# Reading a nanobody interface with a DUF2442 protein

A glutamate on a strand of the target, a bacterial DUF2442 domain-containing protein, offers both its charged side chain and its backbone to the starting nanobody, close to a patch of isoleucines. All structures and binding outcomes here are computed, and none has been measured.

Target sequence: MSKIHNIEAISFNQSHLILIVDGQTYDFPLVEISQKLAQANEKERIAYQISPSGYGIHWPLIDEDLSINGLLKTAEKLEISTVQQ

Starting nanobody: QLQLVESGGGLVQPGGSLRLSCEASGFISGIAVMYWYRQAPGKQRELVAFIAKSGRKYYADSVKGRFTISRDNAKNTVYLQMNSLRPEDTAIYYCVTQIRTRNIPEHYWGKGTPVTVSS

The two are predicted to dock like this:
């Protein structure tokens, strides 16, 4: 079986999304990727589902979807590189 | 169903070291990420560090270079080695474990272990 992306970690800290995907670590300000997530509370943020292929992440309590490819394009635009090894 | 037991907290002088432990027991299948969070009195809870199943690690900027997270898979235990401790590291430290079943995460929190850094 193959996946489109390997999502190793999704966590939130101080209105940032910390994402480890495909061996790389990203730190996104939520306001740059989703106003719904930026305005969400802790329970809403942690209640997510990962697509089986790793294509994207869905937050059912706030009806938000983010694709990994979309996040990676945003990281390139904002010059967010690997934050940590 | 999953139980987390933290230990290793205490009182220490500035510049000192402590090693926190968090042992996971019960239903441990599907552990994806193990975290340390901390919360000082009157402050919001903040992420300190985490380690993914792959062994990849993350550290908050405030602790990077001073704290080290590690895991012993045989014991399902995560450690936080805290060196060069400062008064601002004073907090209750919580172990948190993410379980993923069918790509749906569930988070389990320990009761916390207090750390006080003071002369």
């Amino acid at each position: 079986m193959s996946k489109i992306h390997n999502i190793e970690a999704i966590s939130f800290n101080q209105s940032h999304l910390i994402l480890i995907v495909d061996g790389q670590t990203y730190d996104f300000p939520l306001v740059e990727i989703s106003q719904k997530l930026a305005q969400a509370n802790e329970k809403e943020r942690i209640a997510y589902q990962i697509s089986p292929s790793g294509y994207g992440i869905h937050w059912p309590l706030i009806d938000e979807d983010l694709s990994i490819n979309g996040l990676l394009k945003t990281a390139e635009k904002l010059e967010i590189s690997t934050v940590q090894q | 169903q999953l139980q987390l037991v933290e230990s290793g907290g205490g009182l220490v002088q500035p510049g000192g070291s402590l090693r926190l432990s968090c042992e996971a027991s019960g239903f441990i299948s599907g552990i994806a990420v193990m975290y340390w969070y901390r919360q000082a009195p009157g402050k919001q809870r903040e992420l300190v560090a985490f380690i993914a199943k792959s062994g990849r690690k993350y550290y908050a900027d405030s602790v990077k270079g001073r704290f080290t997270i590690s895991r012993d898979n045989a014991k399902n235990t995560v450690y936080l080695q805290m060196n060069s401790l400062r008064p601002e590291d004073t907090a209750i430290y919580y172990c948190v474990t993410q379980i993923r079943t069918r790509n749906i995460p569930e988070h389990y929190w320990g009761k916390g272990t207090p750390v006080t850094v003071s002369s």

Numbering is sequential along each chain, with no antibody scheme applied. Each round makes swaps in the parent sequence, the best nanobody so far. Residues belong to the binder unless marked as the target's.

## Round 1: R56N and K57T

Would the R56N/K57T variant hurt the binder's predicted grip on the target?

Prediction: No, binding should hold steady. In CDR2, Asn56 trades arginine's salt bridge with target Glu8 for a hydrogen bond, and still rests against target Ile20, though no longer Gly23. Position 57 makes only glancing contacts before and after. The salt bridge seems dispensable, and the parent sequence stays.

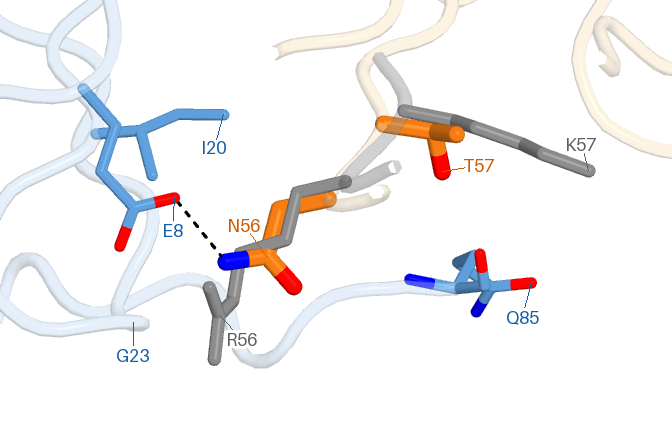
R56N and K57T, with old side chains gray, new ones orange, and target Glu8, Ile20, Gly23 and Gln85 blue. Each close-up shows one of several predicted models, with close polar atoms joined by dashes; the text follows the consensus of the predictions, so the two can differ.

## Round 2: S54R and R100V

Is the S54R/R100V variant predicted to bind the target more strongly?

Prediction: No, it appears to bind more weakly. In CDR3, Arg100 hydrogen-bonds to the backbone of target Ile7 and Glu8 and leans on target Ile50, whereas the short Val100 makes no lasting contact. In CDR2, Arg54 loses serine's hydrogen bond to target Glu8. Together these losses seem to outweigh a new bond from Tyr37 to the target's Phe12 backbone.

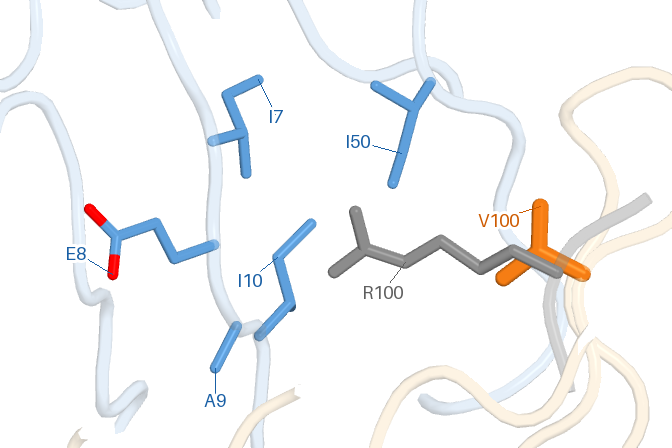
R100V with target Ile7, Glu8, Ala9, Ile10 and Ile50.

## Round 3: Y58L and N103Y

For the Y58L/N103Y variant, in which direction, if any, does modelled binding move?

Prediction: Sharply downward. In the parent sequence, CDR2's Tyr58 lies against target Ile18 and Gln84, while CDR3's Asn103 pairs backbones with target Ile50. The variant cannot be placed reliably on the target, so contacts cannot explain the drop.

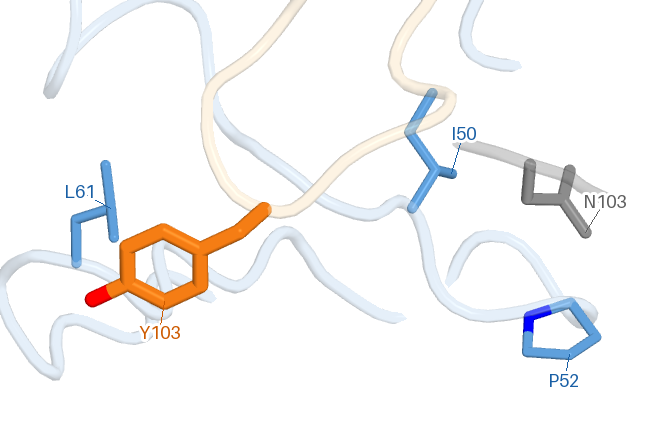
N103Y, overlaid on the parent's pose, with target Ile50, Pro52 and Leu61.

## Round 4: R56S and R100H

If R56S and R100H were made, would you expect a stronger or weaker binder?

Prediction: Weaker. Ser56 keeps only the contact with target Ile20. His100 still meets target Ile50 but drops the bonds to the target's Ile7 and Glu8 backbone, perhaps for lack of reach. Asn103 also lets go of target Ile50, although Lys57 gains contact with target Gln85.

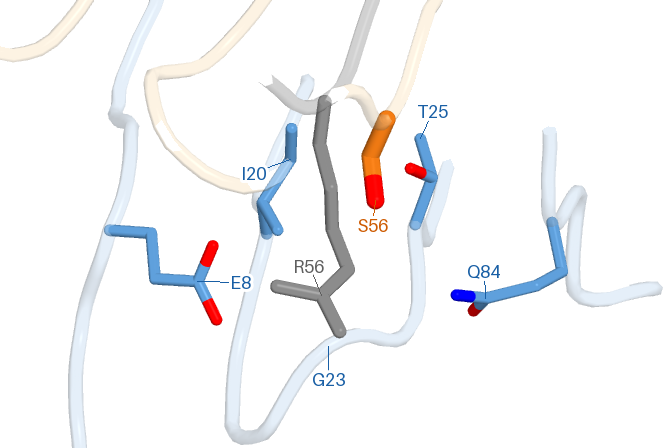
R56S with target Glu8, Ile20 and Gly23.

## Round 5: F50S and Y58H

Does predicted binding get worse or better with F50S and Y58H?

Prediction: Worse, most likely. Phe50 in CDR2 covers target Ala9, Ile18 and Ile20, while serine merely grazes target Ser11. His58 keeps target Ile18 but loses Gln84. Smaller, more polar side chains probably leave this hydrophobic patch poorly covered.

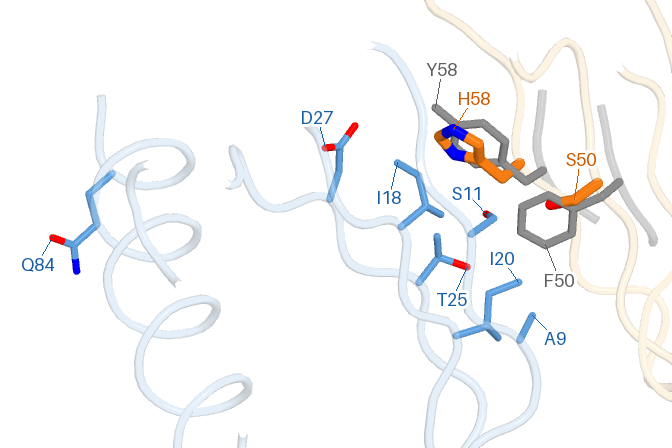
F50S and Y58H with target Ala9, Ser11, Ile18, Ile20 and Gln84.

## Round 6: R56N and P105Y

Would R56N with P105Y hurt the binder's modelled grip?

Prediction: Yes, it should weaken binding. Asn56 behaves as in round 1. In CDR3, Tyr105 keeps proline's contact with target Tyr48 and adds target Ile50, but Arg100 loses its bond to the target's Glu8 backbone. The larger ring may disturb Arg100, though P105Y is not tested alone.

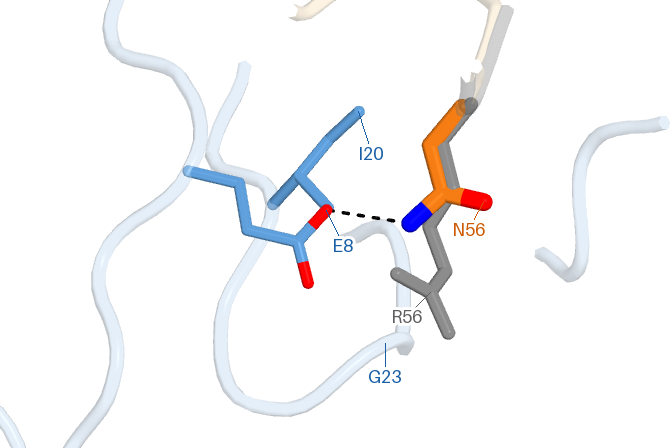
R56N with target Glu8, Ile20 and Gly23.

## Round 7: A52R

Is the A52R variant predicted to bind more strongly?

Prediction: No, it appears to bind far more weakly. Ala52 in CDR2 only brushes target Glu8, and with arginine there no dependable binding arrangement emerges. A plausible inference is that the position has little room for a long side chain, even one opposite in charge to the glutamate.

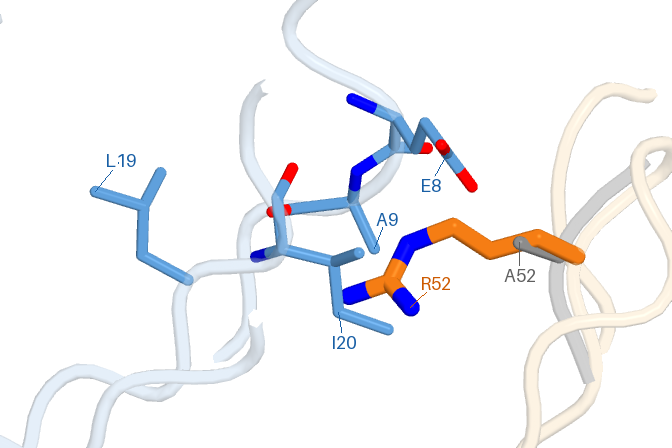
A52R, overlaid on the parent's pose, with target Glu8, Ala9, Leu19 and Ile20.

## Round 8: Y59R

For Y59R, what is the direction of any change in computed binding?

Prediction: No clear change. Tyr59 in CDR2 hydrogen-bonds through its backbone to target Gln84, while Arg59 has no persistent contact. That bond apparently matters little, and the parent sequence is retained.

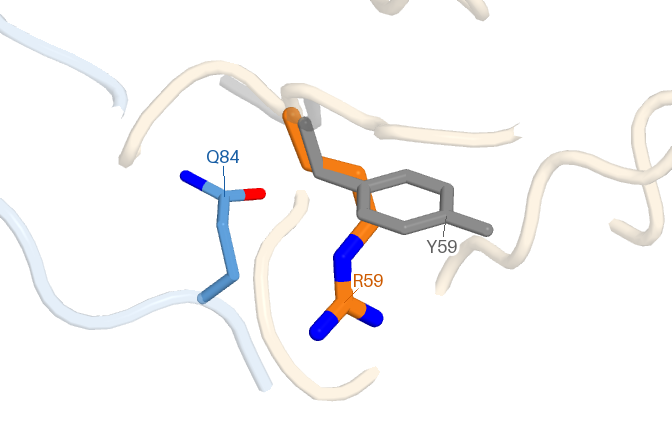
Y59R with target Gln84.

## Round 9: R56K and N103G

With R56K and N103G, would you expect a stronger or weaker binder?

Prediction: Stronger. Lys56 gives up the salt bridge with target Glu8 but still lies along target Ile20 and Gly23. Gly103 sheds asparagine's packing against target Ile50 while keeping the backbone pairing, which needs no side chain. Tyr35 in CDR1 gains a hydrogen bond to target Ser11. Neither swap can be credited alone, and both enter the parent sequence.

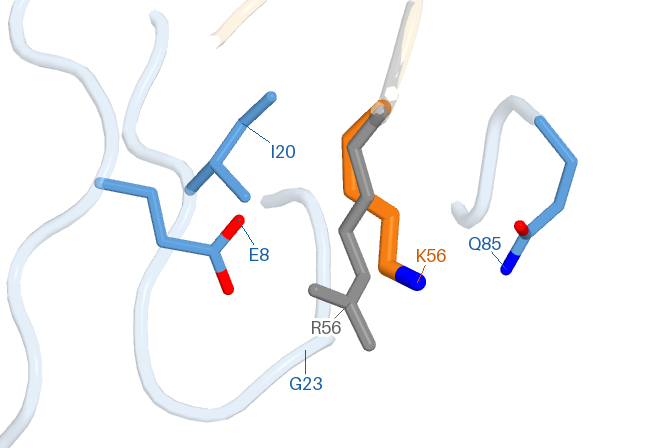
R56K with target Glu8, Ile20, Gly23 and Gln85.

## Round 10: A32I and K57T

Can you tell whether modelled binding gets worse or better with A32I and K57T?

Prediction: Worse, most likely. In CDR1, Ile32 skims target Glu8 just as alanine does. Thr57 turns a faint contact with target Gln85 into packing and a bond to its backbone. Arg100, however, loses its bond to the target's Glu8 backbone, which may count for more.

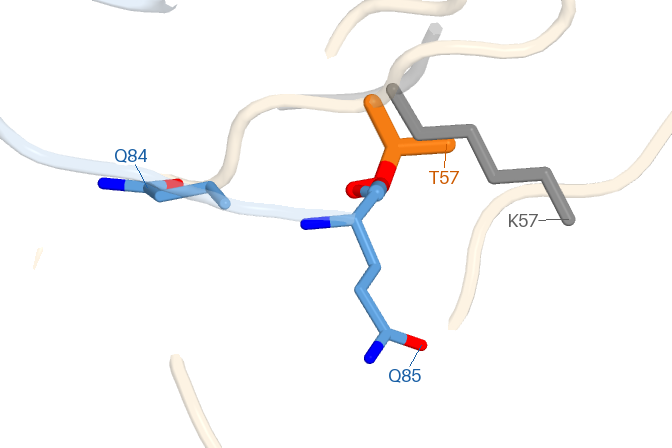
K57T with target Gln84 and Gln85.

## Round 11: A52K and S54H

Would the A52K/S54H variant hurt the predicted grip?

Prediction: Yes, it should weaken binding greatly. Both swaps enlarge small residues beside target Glu8, and one replaces the serine that hydrogen-bonds to it. The modelled complex is too uncertain for contacts to be read, but crowding would agree with round 7.

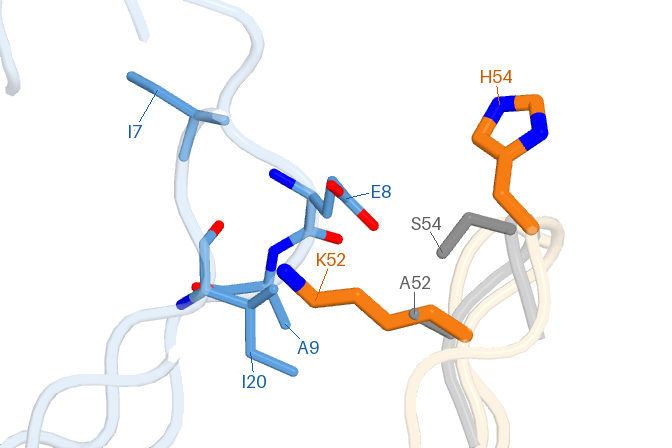
A52K and S54H, overlaid on the parent's pose, with target Ile7, Glu8, Ala9 and Ile20.

## Round 12: M34E

Is the M34E variant predicted to bind more strongly?

Prediction: Yes, it appears to. Neither methionine nor glutamate at this CDR1 position keeps in touch with the target, so the contacts do not explain the gain. M34E joins the parent sequence.

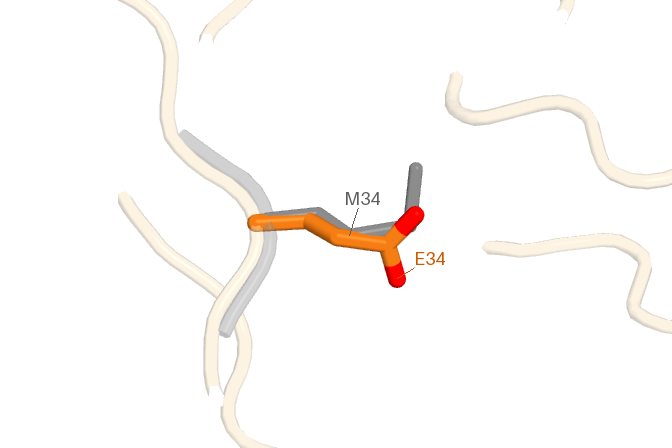
M34E, with no target residue near enough to draw.

## Round 13: Y58L

For Y58L alone, which way, if any, does predicted binding move?

Prediction: Steeply downward. Leu58 retains target Ile18 but loses Gln84, suggesting that tyrosine's long aromatic side chain is needed to span both. New contacts from Tyr35 to target Ser11 and from Tyr37 to the target's Phe12 backbone do not compensate. This swap could account for much of round 3.

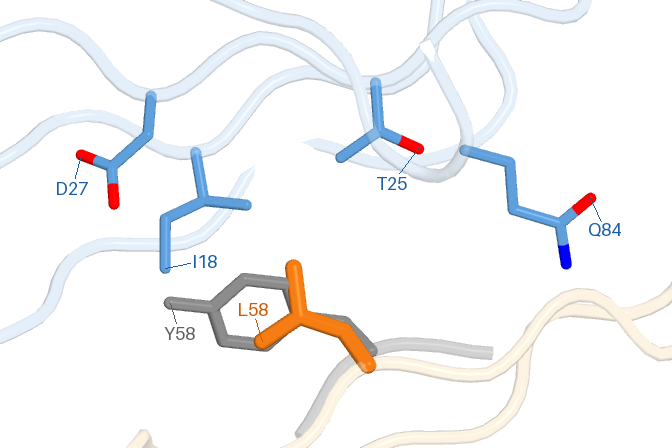
Y58L with target Ile18, Thr25, Asp27 and Gln84.

## Round 14: I104N

If I104N were made, would you expect a stronger or weaker binder?

Prediction: Much weaker. Ile104 in CDR3 sits against target Gln49, whereas Asn104 only grazes target Tyr48 and Gln49. Although Tyr35 gains packing with target Ser11, the polar replacement probably seats this loop less well than a branched hydrophobic side chain.

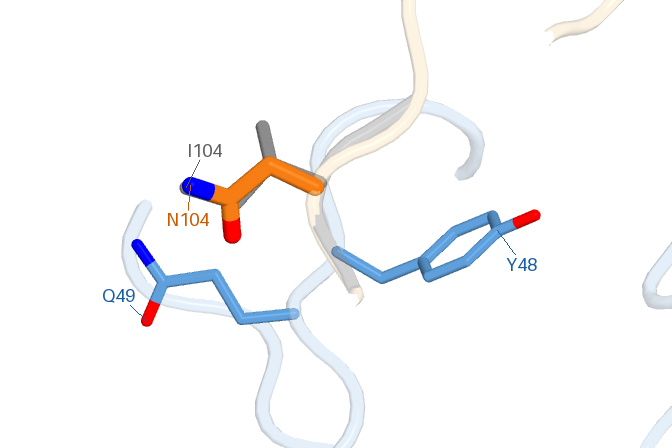
I104N with target Tyr48 and Gln49.

## Round 15: V33T and S54K

Does computed binding get worse or better with V33T and S54K?

Prediction: Worse, most likely. Val33 in CDR1 nestles against target Ala9, a contact that fades with the similarly shaped but polar threonine. Lys54 loses the hydrogen bond to target Glu8, and Arg100 loses its bond to that residue's backbone. Either swap could be responsible.

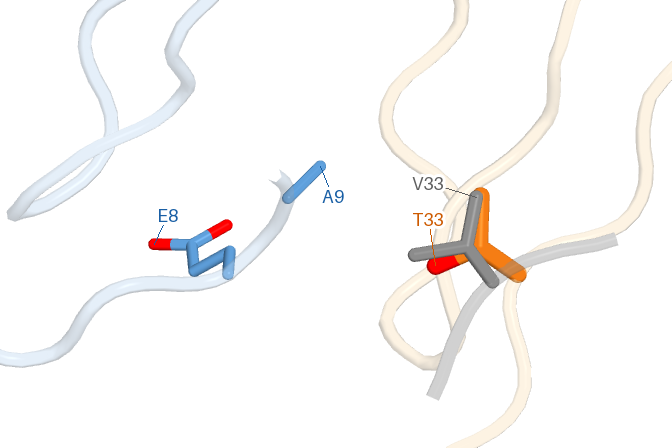
V33T with target Glu8 and Ala9.

## Round 16: A52Y and K57Y

Would A52Y with K57Y hurt the modelled grip?

Prediction: Yes, it should weaken binding severely. Tyr57 stays as peripheral as lysine, while Tyr52 presses on target Glu8 and Ile20. Ser54 loses its bond to target Glu8, and Lys56 loses target Ile20 and a bond to the target's Gly23 backbone. Tyr35, Tyr37 and Tyr58 gain contacts, but bulk at position 52 seems to displace more useful ones.

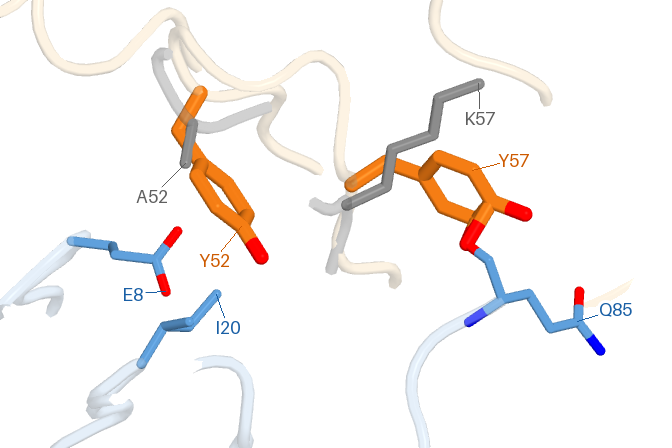
A52Y and K57Y with target Glu8, Ile20 and Gln85.

## The resulting design: M34E, R56K and N103G

The best design carries these three swaps. It is predicted to bind far better than the starting nanobody, with a confidently modelled interface.

Final sequence: QLQLVESGGGLVQPGGSLRLSCEASGFISGIAVEYWYRQAPGKQRELVAFIAKSGKKYYADSVKGRFTISRDNAKNTVYLQMNSLRPEDTAIYYCVTQIRTRGIPEHYWGKGTPVTVSS

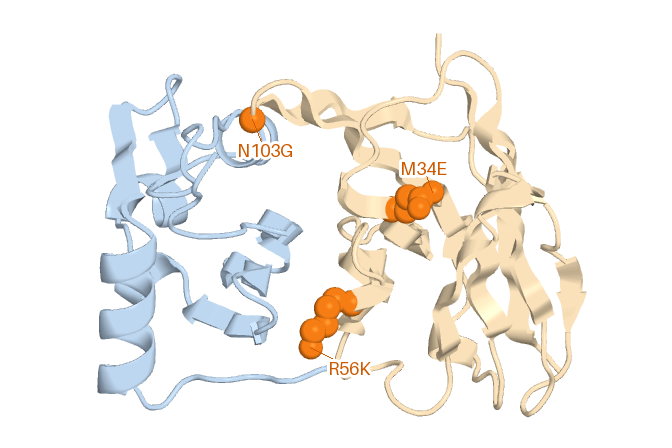
The final complex, with the target pale blue, the binder pale orange and side chains that differ from the start as orange spheres.

## What this target wants

The predictions favor aromatic cover for the target's strands: Phe50 over target Ala9, Ile18 and Ile20, and Tyr58 spanning target Ile18 and Gln84. They also favor branched hydrophobic residues, with Val33 against target Ala9 and Ile104 against target Gln49. The evidence is clearest for Tyr58 and Ile104, each tested alone.

Around target Glu8, the preferred arrangement is a small hydrogen-bonding Ser54 and a long Arg100 that reaches the target's backbone. A salt bridge from position 56 appears optional. Lys56 with Gly103 is favored as a pair, and Glu34 is favored without an evident contact.

The predictions argue against bulky residues at positions 52 and 54, shorter ones at 100, and polar replacements in the hydrophobic contacts. Added contacts are no assurance of better predicted binding when the hydrogen bonds around target Glu8 are lost.